User: The target is a redoxin domain-containing protein from Gammaproteobacteria.

Target sequence: MAAASNYGITGQIAPELLVDYWIDENGDPSKFTLADHEGKWVFLKCFQSWCPGCHSHGFPALKQISDALAGNPKIAFAGIQTVFEGHYTNTIDKVREIQLQYDLRMPMGHDPGPESGNPKTMVNYRTGGTPWMILINPDREVIFNDFGINAEKAIAFLVSQTS

Starting minibinder: SKLKALRKFQRFLIGKSAEEIIKWIREEADFRKKPAKEHKKYLLKKAYEDYKSGKISYEEYIEKVKSYIEKYKNTIKRVKLQFKLLAEDHLQ

Predicted complex (target, then binder):
Amino acid sequence: MAAASNYGITGQIAPELLVDYWIDENGDPSKFTLADHEGKWVFLKCFQSWCPGCHSHGFPALKQISDALAGNPKIAFAGIQTVFEGHYTNTIDKVREIQLQYDLRMPMGHDPGPESGNPKTMVNYRTGGTPWMILINPDREVIFNDFGINAEKAIAFLVSQTS
Amino acid sequence: SKLKALRKFQRFLIGKSAEEIIKWIREEADFRKKPAKEHKKYLLKKAYEDYKSGKISYEEYIEKVKSYIEKYKNTIKRVKLQFKLLAEDHLQ
Repeated sequence: MAAASNYGITGQIAPELLVDYWIDENGDPSKFTLADHEGKWVFLKCFQSWCPGCHSHGFPALKQISDALAGNPKIAFAGIQTVFEGHYTNTIDKVREIQLQYDLRMPMGHDPGPESGNPKTMVNYRTGGTPWMILINPDREVIFNDFGINAEKAIAFLVSQTS
Repeated sequence: SKLKALRKFQRFLIGKSAEEIIKWIREEADFRKKPAKEHKKYLLKKAYEDYKSGKISYEEYIEKVKSYIEKYKNTIKRVKLQFKLLAEDHLQ
């Protein structure tokens, strides 16, 4: 019998990201924390390189949204590979490969779980797997977290909040 | 309540009905079988090649085969359970 009956942390204060490995948009070692983006909107996408829904929906949506809001100082974007399955395929090197494949101009992290457990982000944000999108408002409150997102609606909302 | 309003806002941003999201989640669970199966096939083939070339013993090869088959079965079980629970969460 499963222990959890619902996913996400809607309305809760977003916990700090405990991801140890990050690259910046150029593929160089980096860091990404919510503390460094205090007062901003933060859009996060959890993925795995082998995830079909990430390729068919998640990465295209992330690219479309981040491009439309490029250069906006009130919004930060990041991708995180939250490995809960397929550890032999969803490796750390795939993070840069995905970044290049989809031209994701943002920090990208790698958060592997143990073979029999879940990654820290999946535990702390109660993610439902991948793809998973998370939107955090300037007060650090999670206002969106789910499997899919309509890119046009997300863009319209974020433009309305940051204009 | 505030939580109800935020969940309604999430529905708006998803742009799909609960039934549409649930169908999508179930399809994704099925789609995961292919990369998991291809991954298993790759690992089994590599283990065989390593055995044939002398990089690993027969006993090591058998242990790898057993391990990779078990990991595949566990991956499918975890994916099925995870996405079943996620779909059920949207029925609420």

All structures and binding effects here are computed predictions, not measurements.

Should E28L/K71L go into the affinity-maturation round?

Expert: Optional; predicted binding is unaffected. Binder Leu28 keeps Glu28's contact with target Phe147 but loses Pro52 and the hydrogen bond to Gly53's backbone. Binder Lys71 only grazes the target, and Leu71 has no lasting contact. Only improvements carry forward, so the starting design remains the parent sequence.

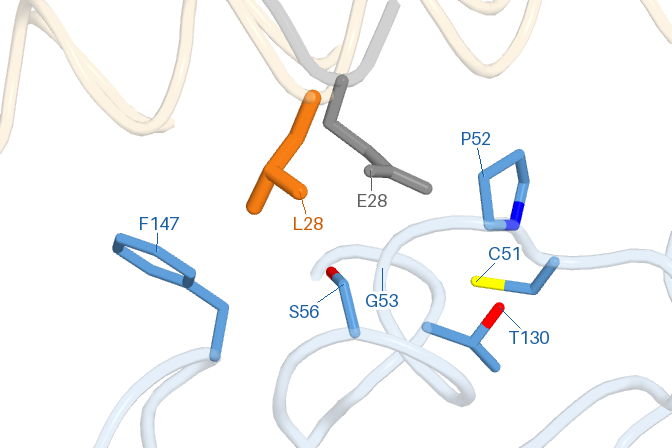
E28L, with the old side chain gray, the new one orange, and target residues including Pro52, Gly53 and Phe147 blue. In every panel, a dashed line is a polar contact in that particular model; a bond that most other predictions lack is treated as absent in the text.

User: Describe the binding consequence of I25Y.

Expert: Decline, as modelled. Binder Ile25 rests against target Phe147, whereas tyrosine hydrogen-bonds to target Asp146 instead. The polar bond probably cannot repay the lost hydrophobic contact.

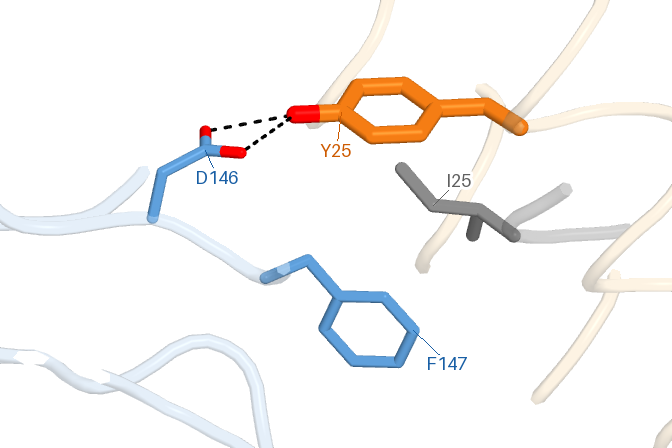
I25Y beside target Asp146 and Phe147.

User: Is V79K something I'd regret ordering?

Expert: Not really; predicted binding is unchanged. Binder Val79 only brushes target Glu85, and lysine forms a salt bridge with it. However, binder Arg32 loses its own bridge to that glutamate, so the changes may cancel.

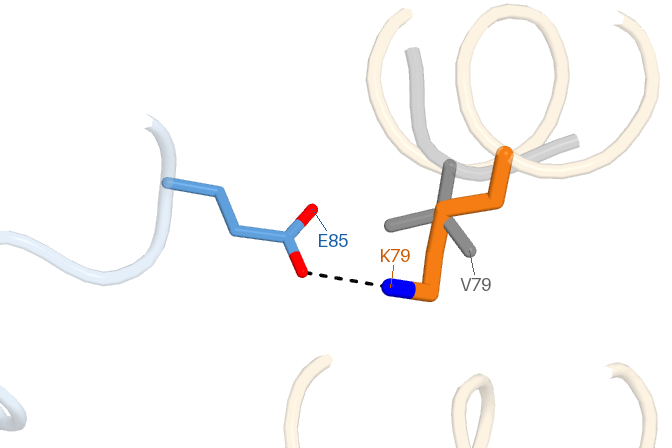
V79K beside target Glu85.

User: Summarise the binding consequence of Y68S.

Expert: Unaltered binding is expected. Neither tyrosine nor serine at binder position 68 makes lasting contact with the target.

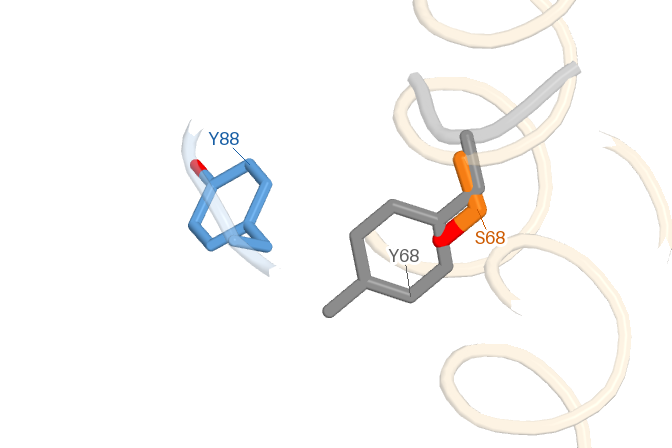
Y68S with target Tyr88.

User: Should D89L go into the maturation round?

Expert: No; it is predicted to undermine binding severely. Binder Asp89 lies along the target's Ser5 to Tyr7 loop, hydrogen-bonding to the backbone of Asn6 and Tyr7. Leucine's side chain cannot make those bonds and touches only Ser5, which likely explains the loss.

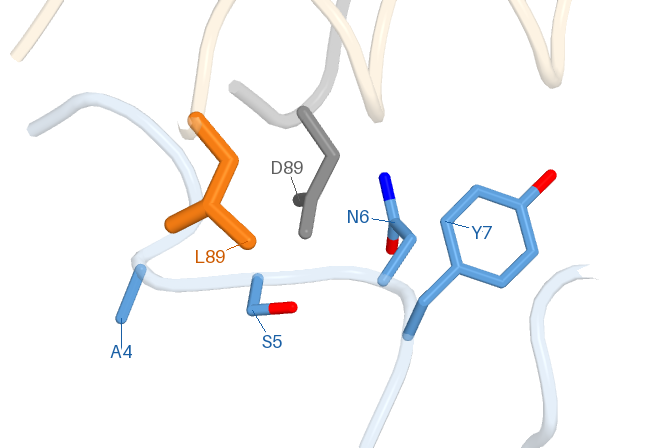
D89L beside target Ser5, Asn6 and Tyr7.

User: Describe the F12K/D89I mutant's binding.

Expert: A steep predicted decline. Binder Phe12 leans against target Lys153, which Lys12 hardly reaches. Binder Ile89 touches target Tyr7 but loses the backbone hydrogen bonds. That echoes D89L, although F12K may contribute too.

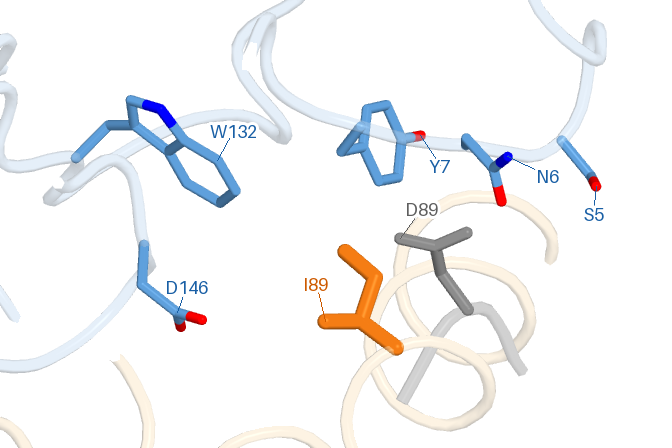
D89I with target Ser5, Asn6 and Tyr7.

User: Would I regret ordering V79Y?

Expert: Not really; computed binding holds level. Unlike valine, binder Tyr79 lies against target Glu85 and hydrogen-bonds to it, while some contacts from the binder's second helix disappear. As with lysine, engaging Glu85 from here brings no net gain.

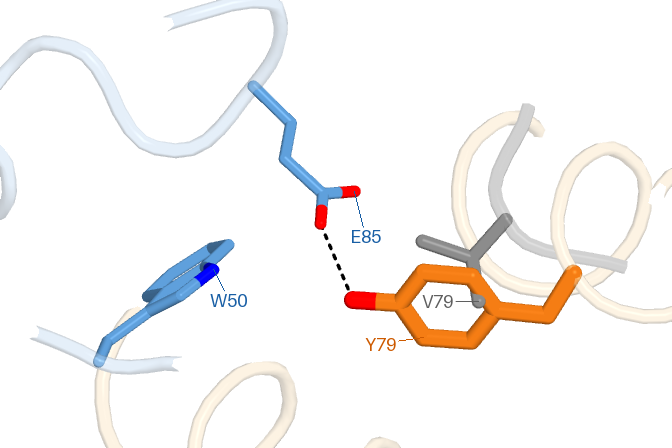
V79Y with target Trp50 and Glu85.

User: Summarise what F9Y/I14D does to binding.

Expert: Greatly reduced binding is predicted. Binder Tyr9 keeps Phe9's contact with target Phe157 but loses Ile143. Binder Ile14 touches target Phe144 and Asp146; aspartate keeps the former but puts a negative charge beside the latter. Repulsion and lost hydrophobic contact are both plausible causes.

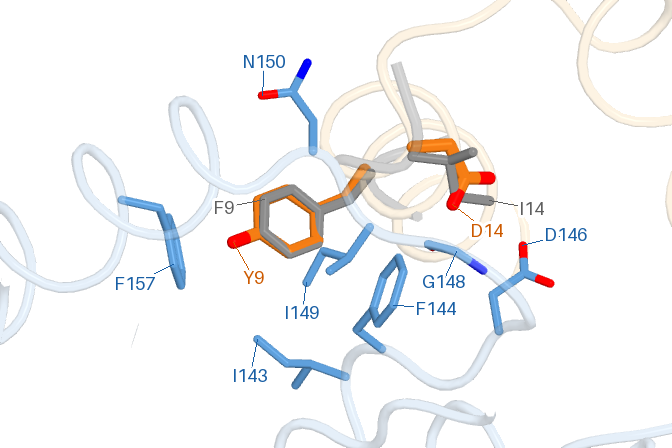
F9Y/I14D with target Ile143, Phe144, Asp146 and Phe157.

User: Does I14W/L43F belong in the maturation round?

Expert: Optional; modelled binding is unaffected. Binder Trp14 gives up target Phe144 but hydrogen-bonds to Asp146 and reaches Phe147 and Gly148, perhaps an even trade. Binder Phe43 meets target Tyr88 just as leucine does.

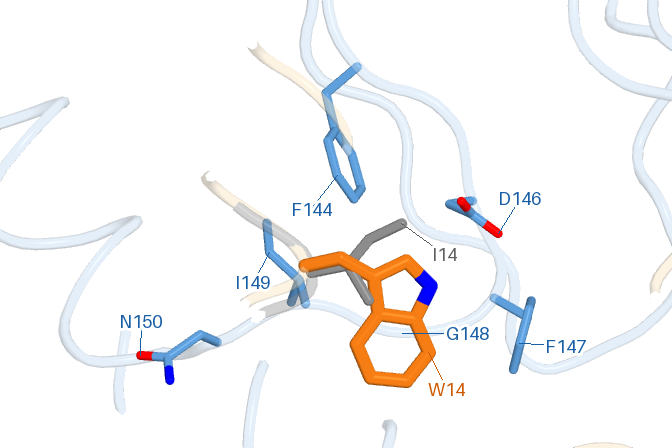
I14W with target Phe144, Asp146, Phe147 and Gly148.

User: Briefly, what is the binding consequence of L86T/H90R?

Expert: A large predicted decline. Binder Leu86 nestles among target Tyr7, Gly128, Trp132 and Phe147. The smaller, polar threonine hydrogen-bonds to Tyr7 but loses Gly128 and Trp132. Binder Arg90 replaces histidine's hydrogen bond to target Asp146 with a salt bridge. An underfilled aromatic pocket may be responsible, but neither mutation is tested alone.

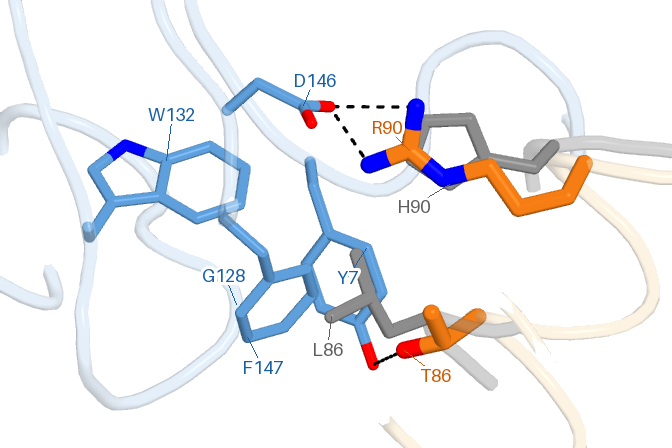
L86T/H90R with target Tyr7, Trp132, Asp146 and Phe147.

User: Is L13R/F83H an order I'd regret?

Expert: Probably; predicted binding gets much worse. In the parent sequence, binder Leu13 contacts target Phe144 and Lys153 and shares a backbone hydrogen bond with Asn150, while binder Phe83 touches target Phe147. Both mutations put polar side chains at hydrophobic contacts, but the mutant cannot be placed reliably, so its own contacts are unknown.

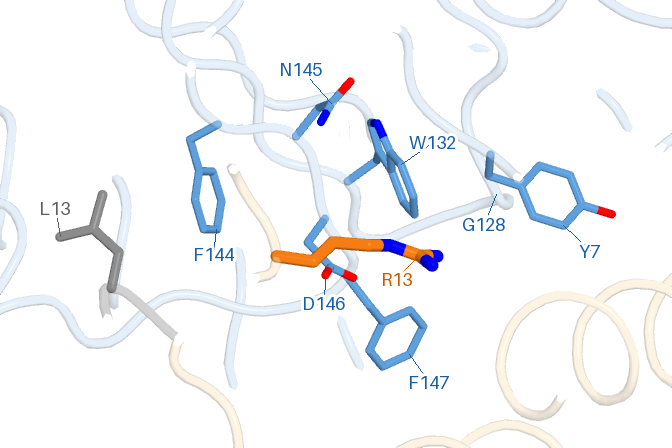
L13R laid onto the parent sequence's pose, with target Phe144, Asn145, Asp146 and Phe147.

User: Summarise the binding consequence of L81H.

Expert: Predicted binding is unaltered. Binder position 81 has no persistent target contact with either side chain.

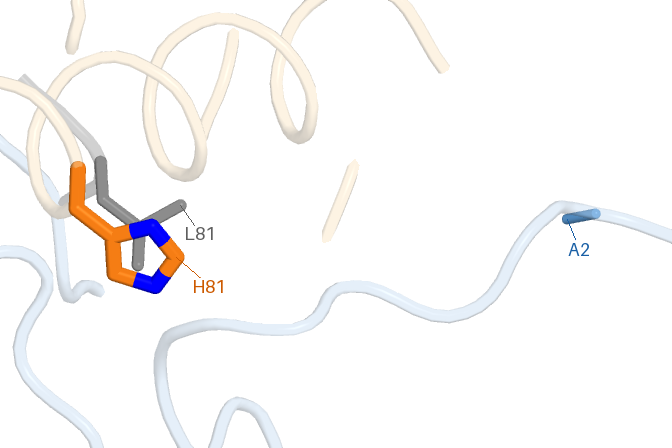
L81H with target Ala2.

User: Should F83H alone go into the maturation round?

Expert: Optional; binding is expected to stay about the same, although binder His83 loses phenylalanine's contact with target Phe147. This points to L13R as the likely problem in L13R/F83H, unless the harm needs both mutations.

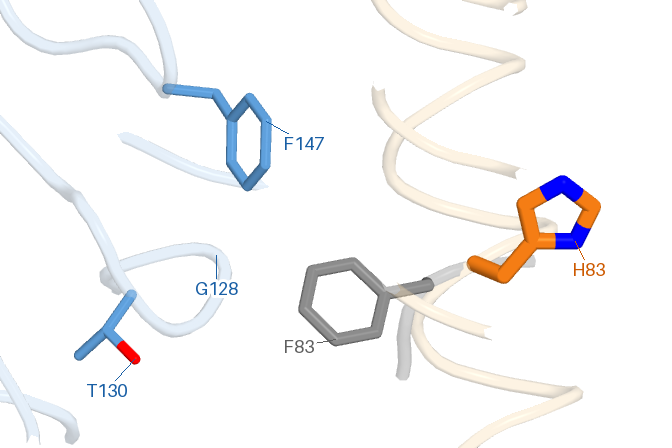
F83H with target Gly128, Thr130 and Phe147.

User: Describe the binding effect of F31M/L86W.

Expert: None, as computed. Binder Met31 keeps phenylalanine's contact with target Pro52. Binder Trp86 retains leucine's pocket partners, adds target Gly129 and hydrogen-bonds to Asp146. The pocket apparently accepts more bulk, without evident benefit in this mutant.

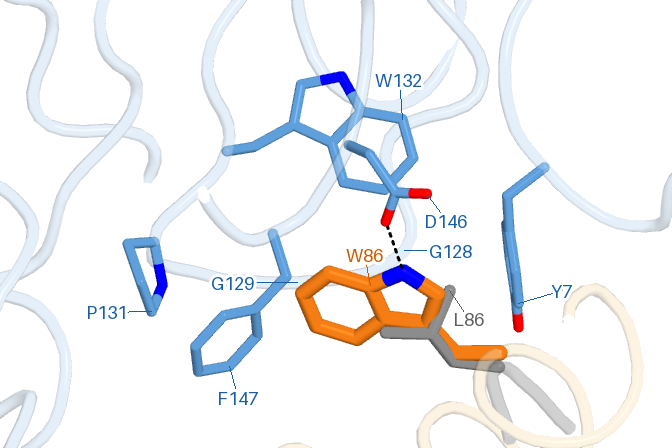
L86W among target Tyr7, Gly128, Trp132, Asp146 and Phe147.

User: Would I regret ordering E28L/L81I?

Expert: No, it improves predicted binding and becomes the parent sequence. Binder Leu28 again keeps target Phe147 while losing Pro52 and Gly53, and binder Trp24 now reaches target Gly53 and Pro131. Binder position 81 still lacks lasting contact. Leucine may suit this nonpolar patch better than glutamate, but E28L/K71L is neutral, so neither mutation earns sole credit, and the contacts do not fully explain the gain.

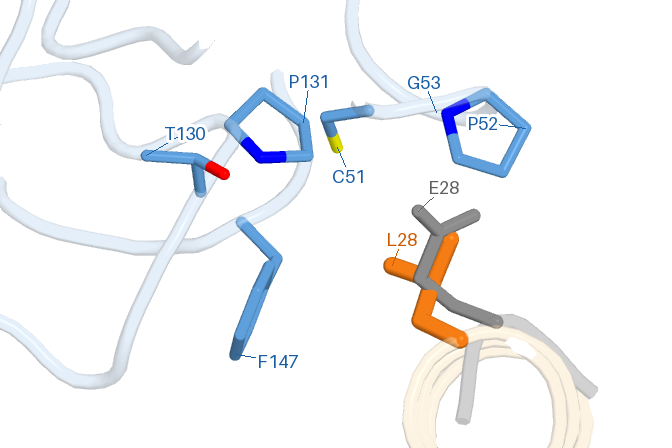
E28L with target Pro52, Gly53, Pro131 and Phe147.

User: Summarise what R7L/F12H does to binding.

Expert: Reduced binding is predicted against the new parent sequence. Binder Leu7 touches target Thr10 but loses arginine's hydrogen bond to the backbone of target Ala3. Binder His12 still meets target Lys153, without the backbone hydrogen bond that Phe12 now makes. Either loss could matter.

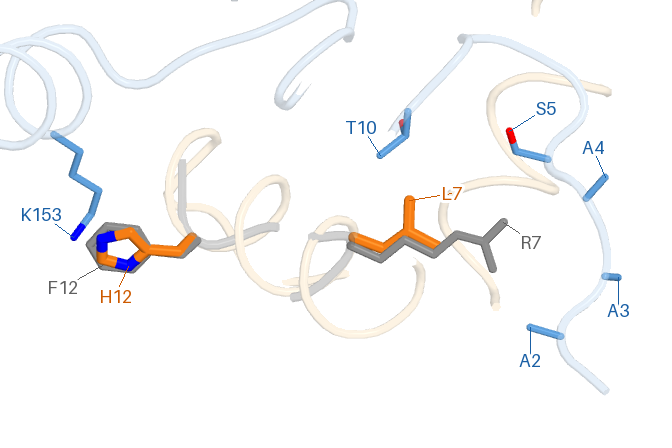
R7L/F12H with target Ala3, Thr10 and Lys153.

User: Should P35K go into the maturation round?

Expert: Yes; it is predicted to boost binding, and it joins the parent sequence. Binder Lys35 touches target Trp50, as proline does, and loses a backbone hydrogen bond to target Tyr88; binder Arg32 gains contact with target Phe84. These shifts do not clearly explain the improvement. Removing a proline may steady the binder's second helix.

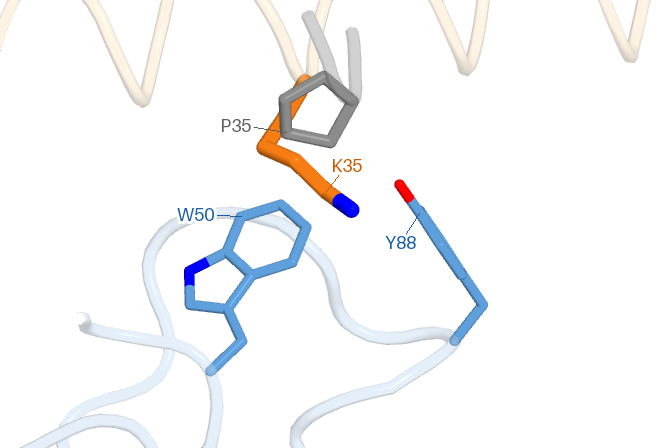
P35K with target Trp50 and Tyr88.

User: What is the binding consequence of F12Y?

Expert: None, as modelled, so the parent sequence stays. Binder Tyr12 preserves both Phe12's contact and its backbone hydrogen bond with target Lys153, and the added hydroxyl finds no evident partner.

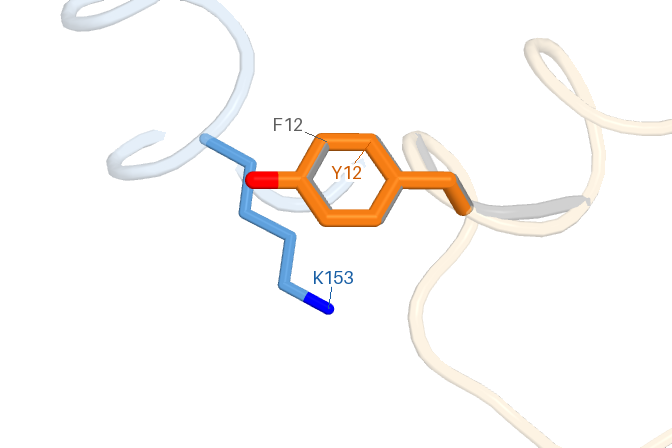
F12Y beside target Lys153.

User: Which design is best overall, and what does this target want from a binder?

Expert: The best carries E28L/P35K/L81I and is predicted to bind far better than the starting design, with a confidently modelled interface.

Final sequence: SKLKALRKFQRFLIGKSAEEIIKWIRELADFRKKKAKEHKKYLLKKAYEDYKSGKISYEEYIEKVKSYIEKYKNTIKRVKIQFKLLAEDHLQ

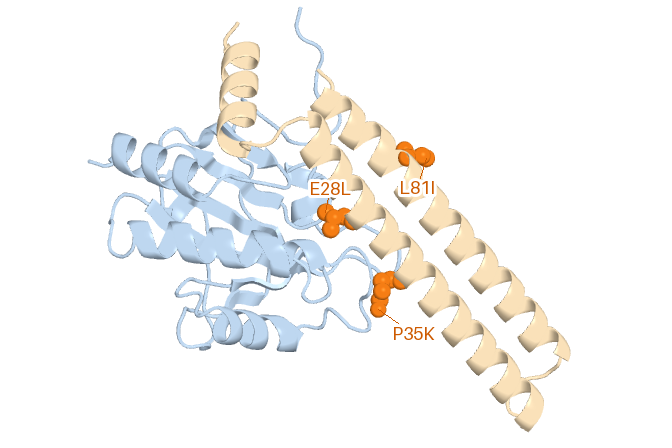
The final complex, with the target pale blue, the binder pale orange, and the E28L/P35K/L81I side chains as orange spheres.

The predictions favor a broad hydrophobic interface with well-placed polar anchors. The clearest anchor is binder Asp89, which hydrogen-bonds to the backbone of target Asn6 and Tyr7. Nearby, binder position 86 appears to need a substantial hydrophobic side chain, leucine or tryptophan, among target Tyr7, Trp132 and Phe147.

In the binder's first helix, they favor nonpolar Phe9, Leu13 and Ile14 over target Ile143, Phe144 and Phe157, with phenylalanine or tyrosine at binder position 12 against target Lys153, though most of this evidence comes from paired mutations. In the second helix, they favor Ile25 against target Phe147, lysine over proline at position 35, and Leu28 when combined with the binder's Ile81.

They argue against hydrophobic replacements for binder Asp89, tyrosine at 25 and, less certainly, arginine at 13, a small polar residue at 86 or a negative charge beside target Asp146. An extra salt bridge or hydrogen bond, as at binder position 79, need not improve predicted binding when other contacts give way.